Our target is a DUF1428 domain-containing protein from Pseudomonadota.

Here is its sequence: MSYIDGFLIAVSDENRQKFIDHANIIDRIFLELGATRIVEGWGDDVPAGKVTDFGKAVQAKPGETVCFSWIEWPDKATRDAAMAKMRTDPRMMAEPMPFDGQRMVFGGFEPVVDLTA

And here is the 74-residue minibinder we start from: NPNSKFTKEGYYQLLFVQKMFFGEVDEERSKKVYELADEKLDSEKEFRDLVAKYLAEADSAEELLKKLEDYLNQ

Predicted complex (target, then binder):
Amino acid sequence: MSYIDGFLIAVSDENRQKFIDHANIIDRIFLELGATRIVEGWGDDVPAGKVTDFGKAVQAKPGETVCFSWIEWPDKATRDAAMAKMRTDPRMMAEPMPFDGQRMVFGGFEPVVDLTA
Amino acid sequence: NPNSKFTKEGYYQLLFVQKMFFGEVDEERSKKVYELADEKLDSEKEFRDLVAKYLAEADSAEELLKKLEDYLNQ
Repeated sequence: MSYIDGFLIAVSDENRQKFIDHANIIDRIFLELGATRIVEGWGDDVPAGKVTDFGKAVQAKPGETVCFSWIEWPDKATRDAAMAKMRTDPRMMAEPMPFDGQRMVFGGFEPVVDLTA
Repeated sequence: NPNSKFTKEGYYQLLFVQKMFFGEVDEERSKKVYELADEKLDSEKEFRDLVAKYLAEADSAEELLKKLEDYLNQ
């Protein structure tokens, strides 16, 4: 693993299954394009903070759960090529998106510590 | 259109693709584009197809929104 895209997403609890179904469609496209592992984490034990926390980061509303998700790539070049192809893949827009994209945060990360058990 | 069935899912996707592929979002312009699409198009799926088409052609969020506006204002 040598590159990561990370996401925080506020998802209405009633949309949990729609989120899973949508993610299974989109994530398989990323795997086709060279991603090596994708995880969608549904918030289970997410502490509140006074200054900040996962919920505050995405302006989560009552009845929403924070999803913490990531895509692992073999390198940044593979990730960049996949993003360019994903932009032109009609399957990306085929299914309705079951969360507020306005509040989603994301970014690309270089792993600076990468340990395996 | 008094018979519109738009449910905001296309709006969320328009914001999502701007963030993901261009690194920036124009929320005010996107809302206006989506409202115009609701007036002019028969379905939200038609809007998603239009977004997909112009996303493939555009090099920026601004260009994507411009192409959508130009189509919808014809």

Every structure we discuss, and the effect of every sequence change, is a computed prediction rather than a measurement.

Let's begin with F22Y, which is predicted to improve binding. This residue sits in the binder's first helix, and both the old ring and the new one rest against the target's R87. A hydroxyl may suit that charged neighbour, but no new hydrogen bond appears, so the contacts leave the reason open. This mutant becomes the incumbent, the design we build on and compare against.

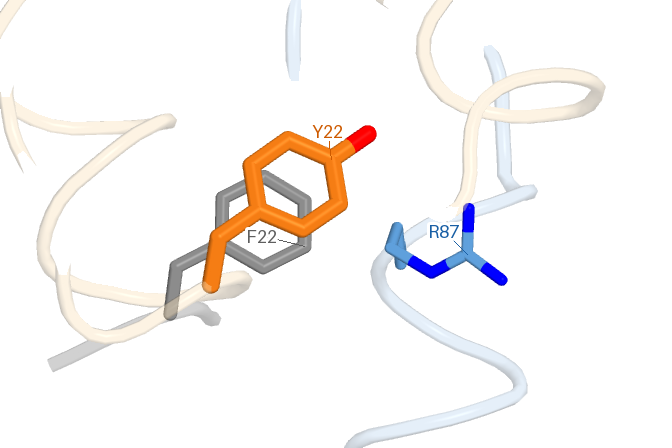
F22Y beside target R87, with the old side chain in gray, the new one in orange and the target in blue. The close-ups each come from a single predicted structure, whose polar contacts are dashed; the description keeps to bonds found in a majority of the models.

Now take R48V, in the third helix: predicted affinity decreases sharply. The arginine hydrogen-bonds to the backbone of target M93 and A94 and lies against M93, E95 and P96. Valine keeps only the M93 contact. The likely lesson is that a short hydrocarbon side chain cannot replace a long one that donates hydrogen bonds to backbone carbonyls. We keep R48.

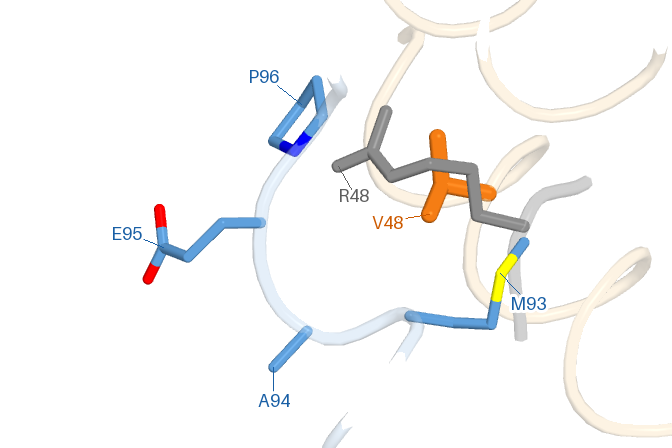
R48V with target M93, A94, E95 and P96.

Back in the first helix, L15N underperforms in silico. Leucine leans on target Q102, while asparagine touches G101 as well. So reaching further across the target is no guarantee of a gain. Perhaps this spot prefers a nonpolar surface to a small amide.

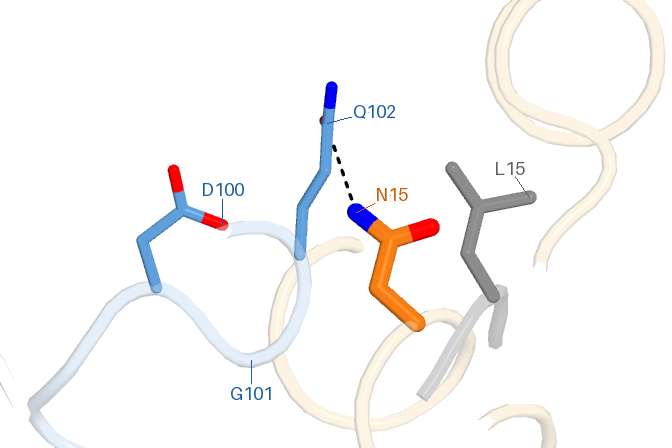
L15N next to target D100, G101 and Q102.

E9Q, earlier in the same helix, is also a predicted loss. Glutamate only grazes target M97, and glutamine brushes P96, M97 and P98 just as lightly. The substitution removes a negative charge, but these faint contacts don't tell us why that should matter.

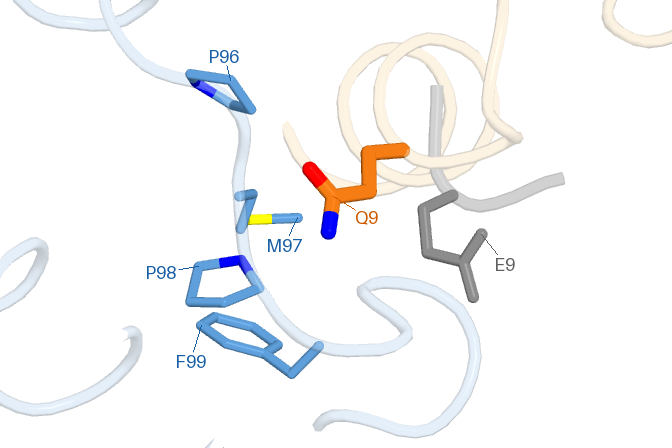
E9Q near the target stretch from P96 to F99.

Next comes Q13L/R48K, which is predicted to impair binding severely. In the first helix, Q13 hydrogen-bonds to the backbone of target E95 and contacts M93 and M97; leucine retains only M93. Lysine at 48 preserves the positive charge, yet loses the backbone hydrogen bonds and merely skims the target. Those missing polar anchors are a plausible cause, though we can't divide the blame between the substitutions.

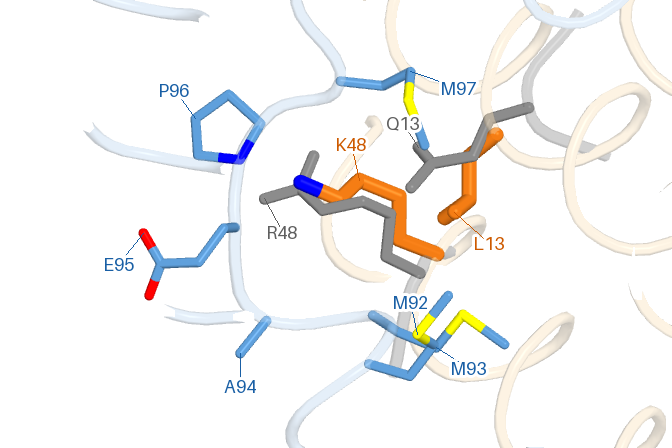
Q13L/R48K with target residues M92 through M97.

E9Y/Y22N/L55S gives another large predicted loss. In the incumbent, Y22 and the third helix's L55 both lie against target R87, and this mutant makes them smaller and polar while adding a ring at position 9. The binder can no longer be placed reliably on the target, so we have no new contacts to interpret.

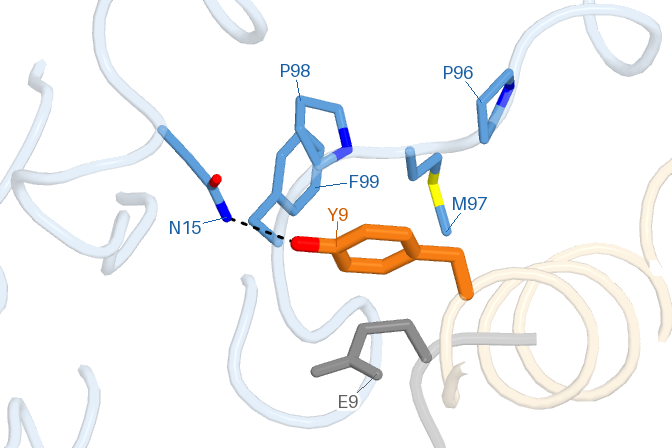
E9Y with the target's N15 and P96 through F99.

With L15F/V17T, both in the first helix, predicted affinity increases. Phenylalanine takes over the contact with target Q102, possibly offering it a broader face. Valine at 17 grazes target M93, and threonine grazes M92 too. Elsewhere, binder M20 picks up target F7, while R48 loses its contact with target E95. This comparison doesn't separate the two substitutions, and both go into the new incumbent.

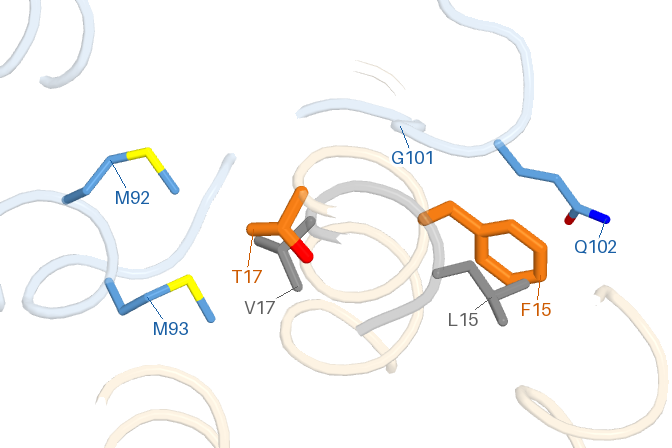
L15F/V17T with target M92, M93, G101 and Q102.

What about L55Y? It is predicted to impair binding. Leucine contacts target R87 and M93, with a backbone hydrogen bond to R87. Tyrosine instead bonds to the backbone of target M86 and spreads over R87, T88, D89, M92 and M93. That sounds attractive, but the binder now docks differently, which suggests that the ring doesn't fit the previous arrangement.

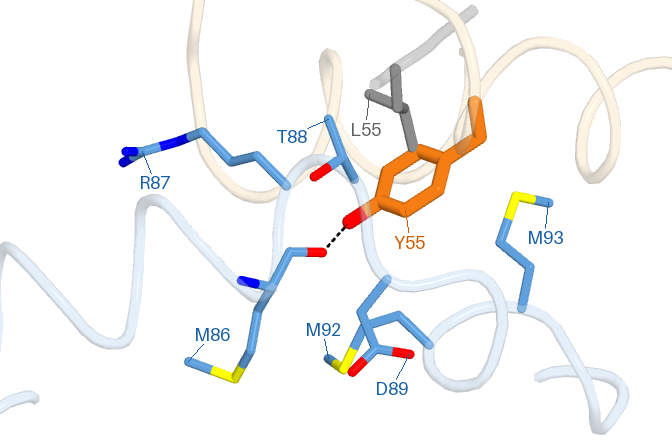
L55Y among target M86, R87, T88, D89, M92 and M93.

F16R/L55F underperforms badly in silico, and no trustworthy complex emerges. The incumbent's F16, in the first helix, nestles among target M92, M97, F99 and M104. Putting a charge into such oily surroundings is probably costly, but we have also put a ring at 55 again, and either could be responsible.

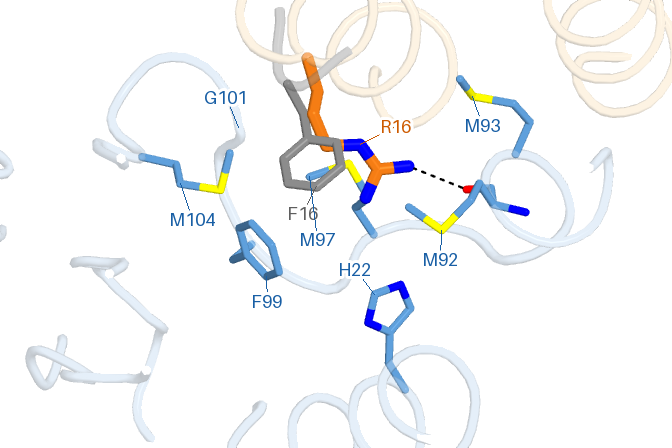
F16R with target residues including M92, M97, F99 and M104.

Predicted affinity also decreases steeply for F21W/Y22S/A52F. Before the change, binder F21 fits against target M83, M86, R87 and M92, Y22 meets R87, and A52, in the third helix, meets M93. Enlarging 21 and 52 may crowd these contacts, while serine removes the ring at 22. The mutant's placement is too uncertain for us to check that idea.

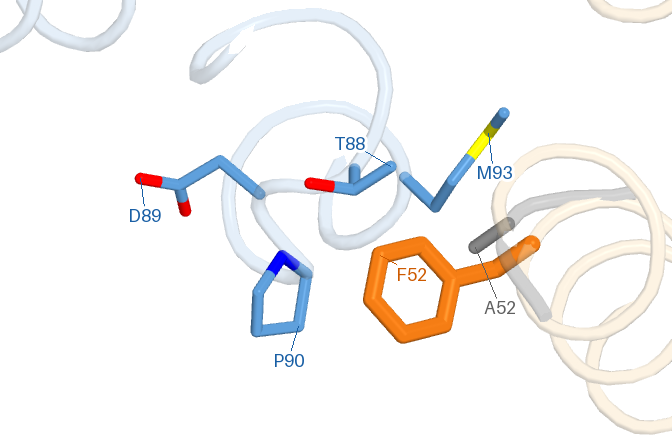
A52F facing target T88, D89, P90 and M93.

Now Y12S/Y22M/L55M, which outperforms the incumbent in silico. Tyrosine at 12, in the first helix, rests on target F99 and D100. Serine hydrogen-bonds to the backbone of F99 and G101 and sits against D100 and G101. Nearby, binder Y11 gains target Q102 and Q13 gains P96, although some other contacts go and binder K8 approaches the like-charged target K61. Both new methionines touch the target more lightly than their predecessors. It is tempting to think that the small serine lets the helix settle against the target's loop, but it is never tested alone. All three substitutions are carried forward.

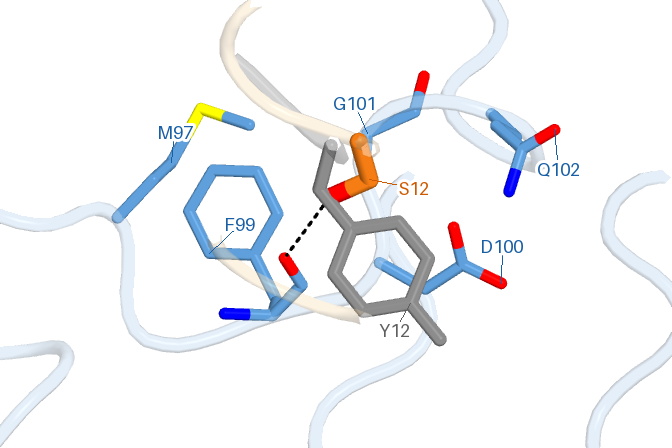
Y12S with target M97 and F99 through Q102.

From this new incumbent, S12W/R48M is a large predicted loss. Tryptophan covers target M97 through D100 but gives up serine's hydrogen bonds. Methionine at 48 hardly reaches M93 and cannot make arginine's bonds, and binder Q13 shifts its bond from the backbone of target E95 to M92. Added bulk apparently fails to make up for the lost polar contacts.

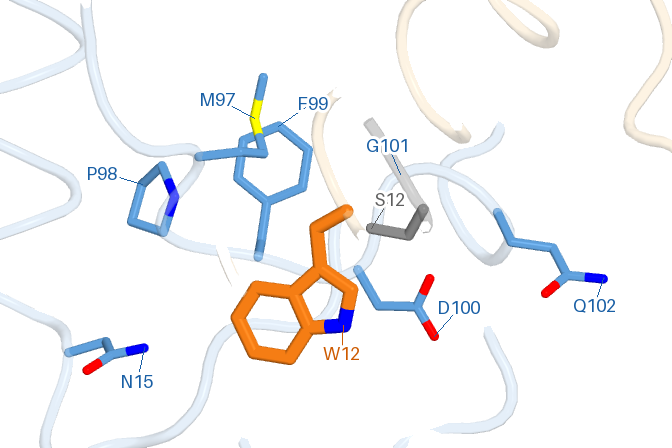
S12W beside the target's N15 and M97 through Q102.

K8D/R48I/A56Y is likewise predicted to impair binding greatly. Aspartate at 8, in the first helix, removes the like-charge pairing with target K61, and tyrosine at 56, in the third, makes fuller contact with target T88. But isoleucine at 48 loses the backbone bonds to M93 and A94, and binder Q13 lets go of E95. Given what R48V does alone, position 48 is our leading suspect.

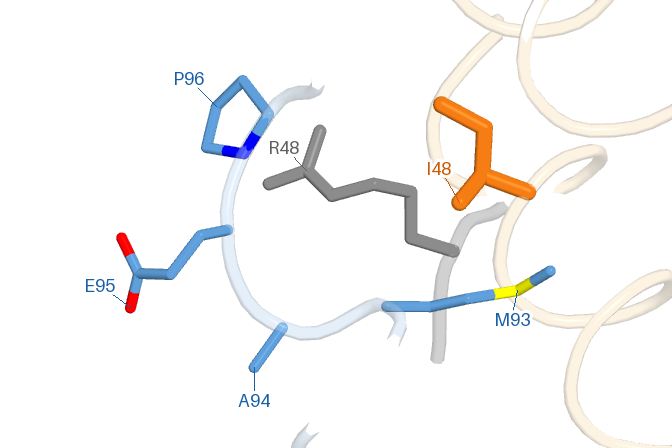
R48I opposite target M93 through P96.

F16Q leaves predicted affinity essentially unchanged. Phenylalanine here contacts target M92, M97, G101, M104 and F106, and glutamine keeps M97, G101 and M104. Binder K8 also ceases to sit close to target K61. So the ring seems dispensable when a neutral side chain of similar reach replaces it. With no gain, the incumbent keeps F16.

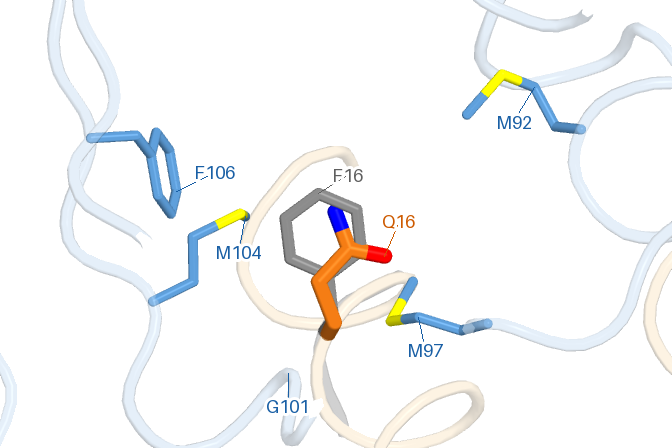
F16Q amid target M92, M97, G101, M104 and F106.

For A58D, in the loop after the third helix, predicted affinity decreases dramatically. The backbone hydrogen bond to target R87 survives, but aspartate forms no salt bridge with that arginine. Farther away, binder Q13 loses target P96, and F16 loses G101 and F106. The charge may disturb how the binder sits; the local contacts don't explain so large an effect.

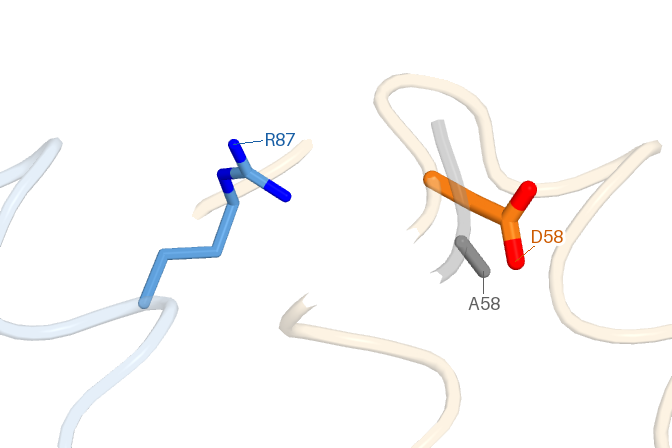
A58D alongside target R87.

F15L, which restores the original leucine, underperforms in silico. Either residue contacts target Q102, but with leucine, binder Y11 loses Q102, and S12 loses both its bond to target F99 and its packing against G101. This isolates a benefit of F15 in the incumbent, plausibly because the ring helps hold its neighbours against the target.

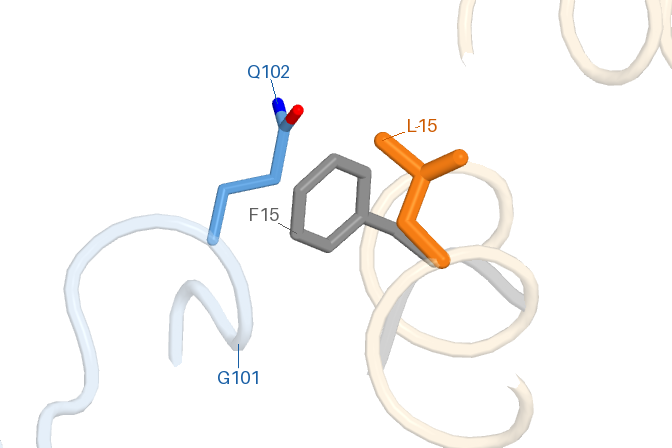
F15L with target G101 and Q102.

That leaves Y12S/L15F/V17T/Y22M/L55M as the best design, where position 22 has passed from the starting phenylalanine through tyrosine to methionine. It far outperforms the starting design in silico, and its interface is predicted with confidence.

Here is its sequence: NPNSKFTKEGYSQLFFTQKMFMGEVDEERSKKVYELADEKLDSEKEFRDLVAKYMAEADSAEELLKKLEDYLNQ

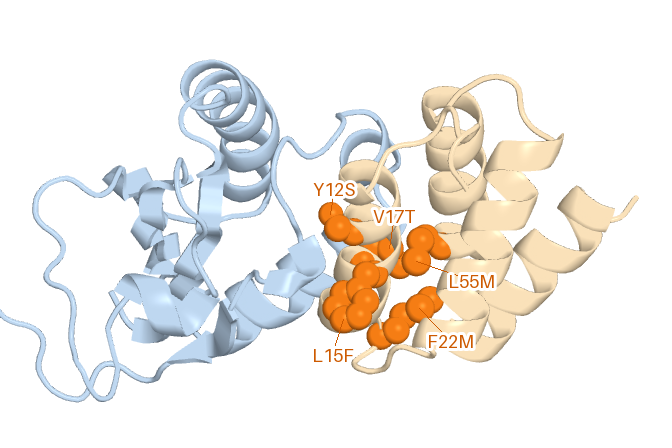
The whole final complex, with the target in pale blue, the binder in pale orange and the side chains that differ from the start as orange spheres.

So what does this target want? The predictions favor hydrogen bonds to its backbone between M93 and G101, surrounded by nonpolar packing. The clearest preference is arginine at binder position 48, since every mutant that replaces it suffers a large predicted loss. Glutamine at 13 and serine at 12 supply further backbone bonds, although the evidence for them comes from combined substitutions.

For packing, phenylalanine is favored at 15, against target Q102. Binder F16, M20 and F21 cover the target's methionine-rich surface, with glutamine tolerated at 16, while T17, V51 and A52 gather around target M93. Methionines are accommodated at 22 and 55, and A58 holds target R87 through its backbone.

The predictions argue against asparagine at 15, glutamine at 9, an aromatic ring at 55 and aspartate at 58. Less certainly, they discourage arginine at 16 and extra bulk at 21 and 52. Above all, they favor preserving the hydrogen bonds to the target's backbone over simply adding larger side chains.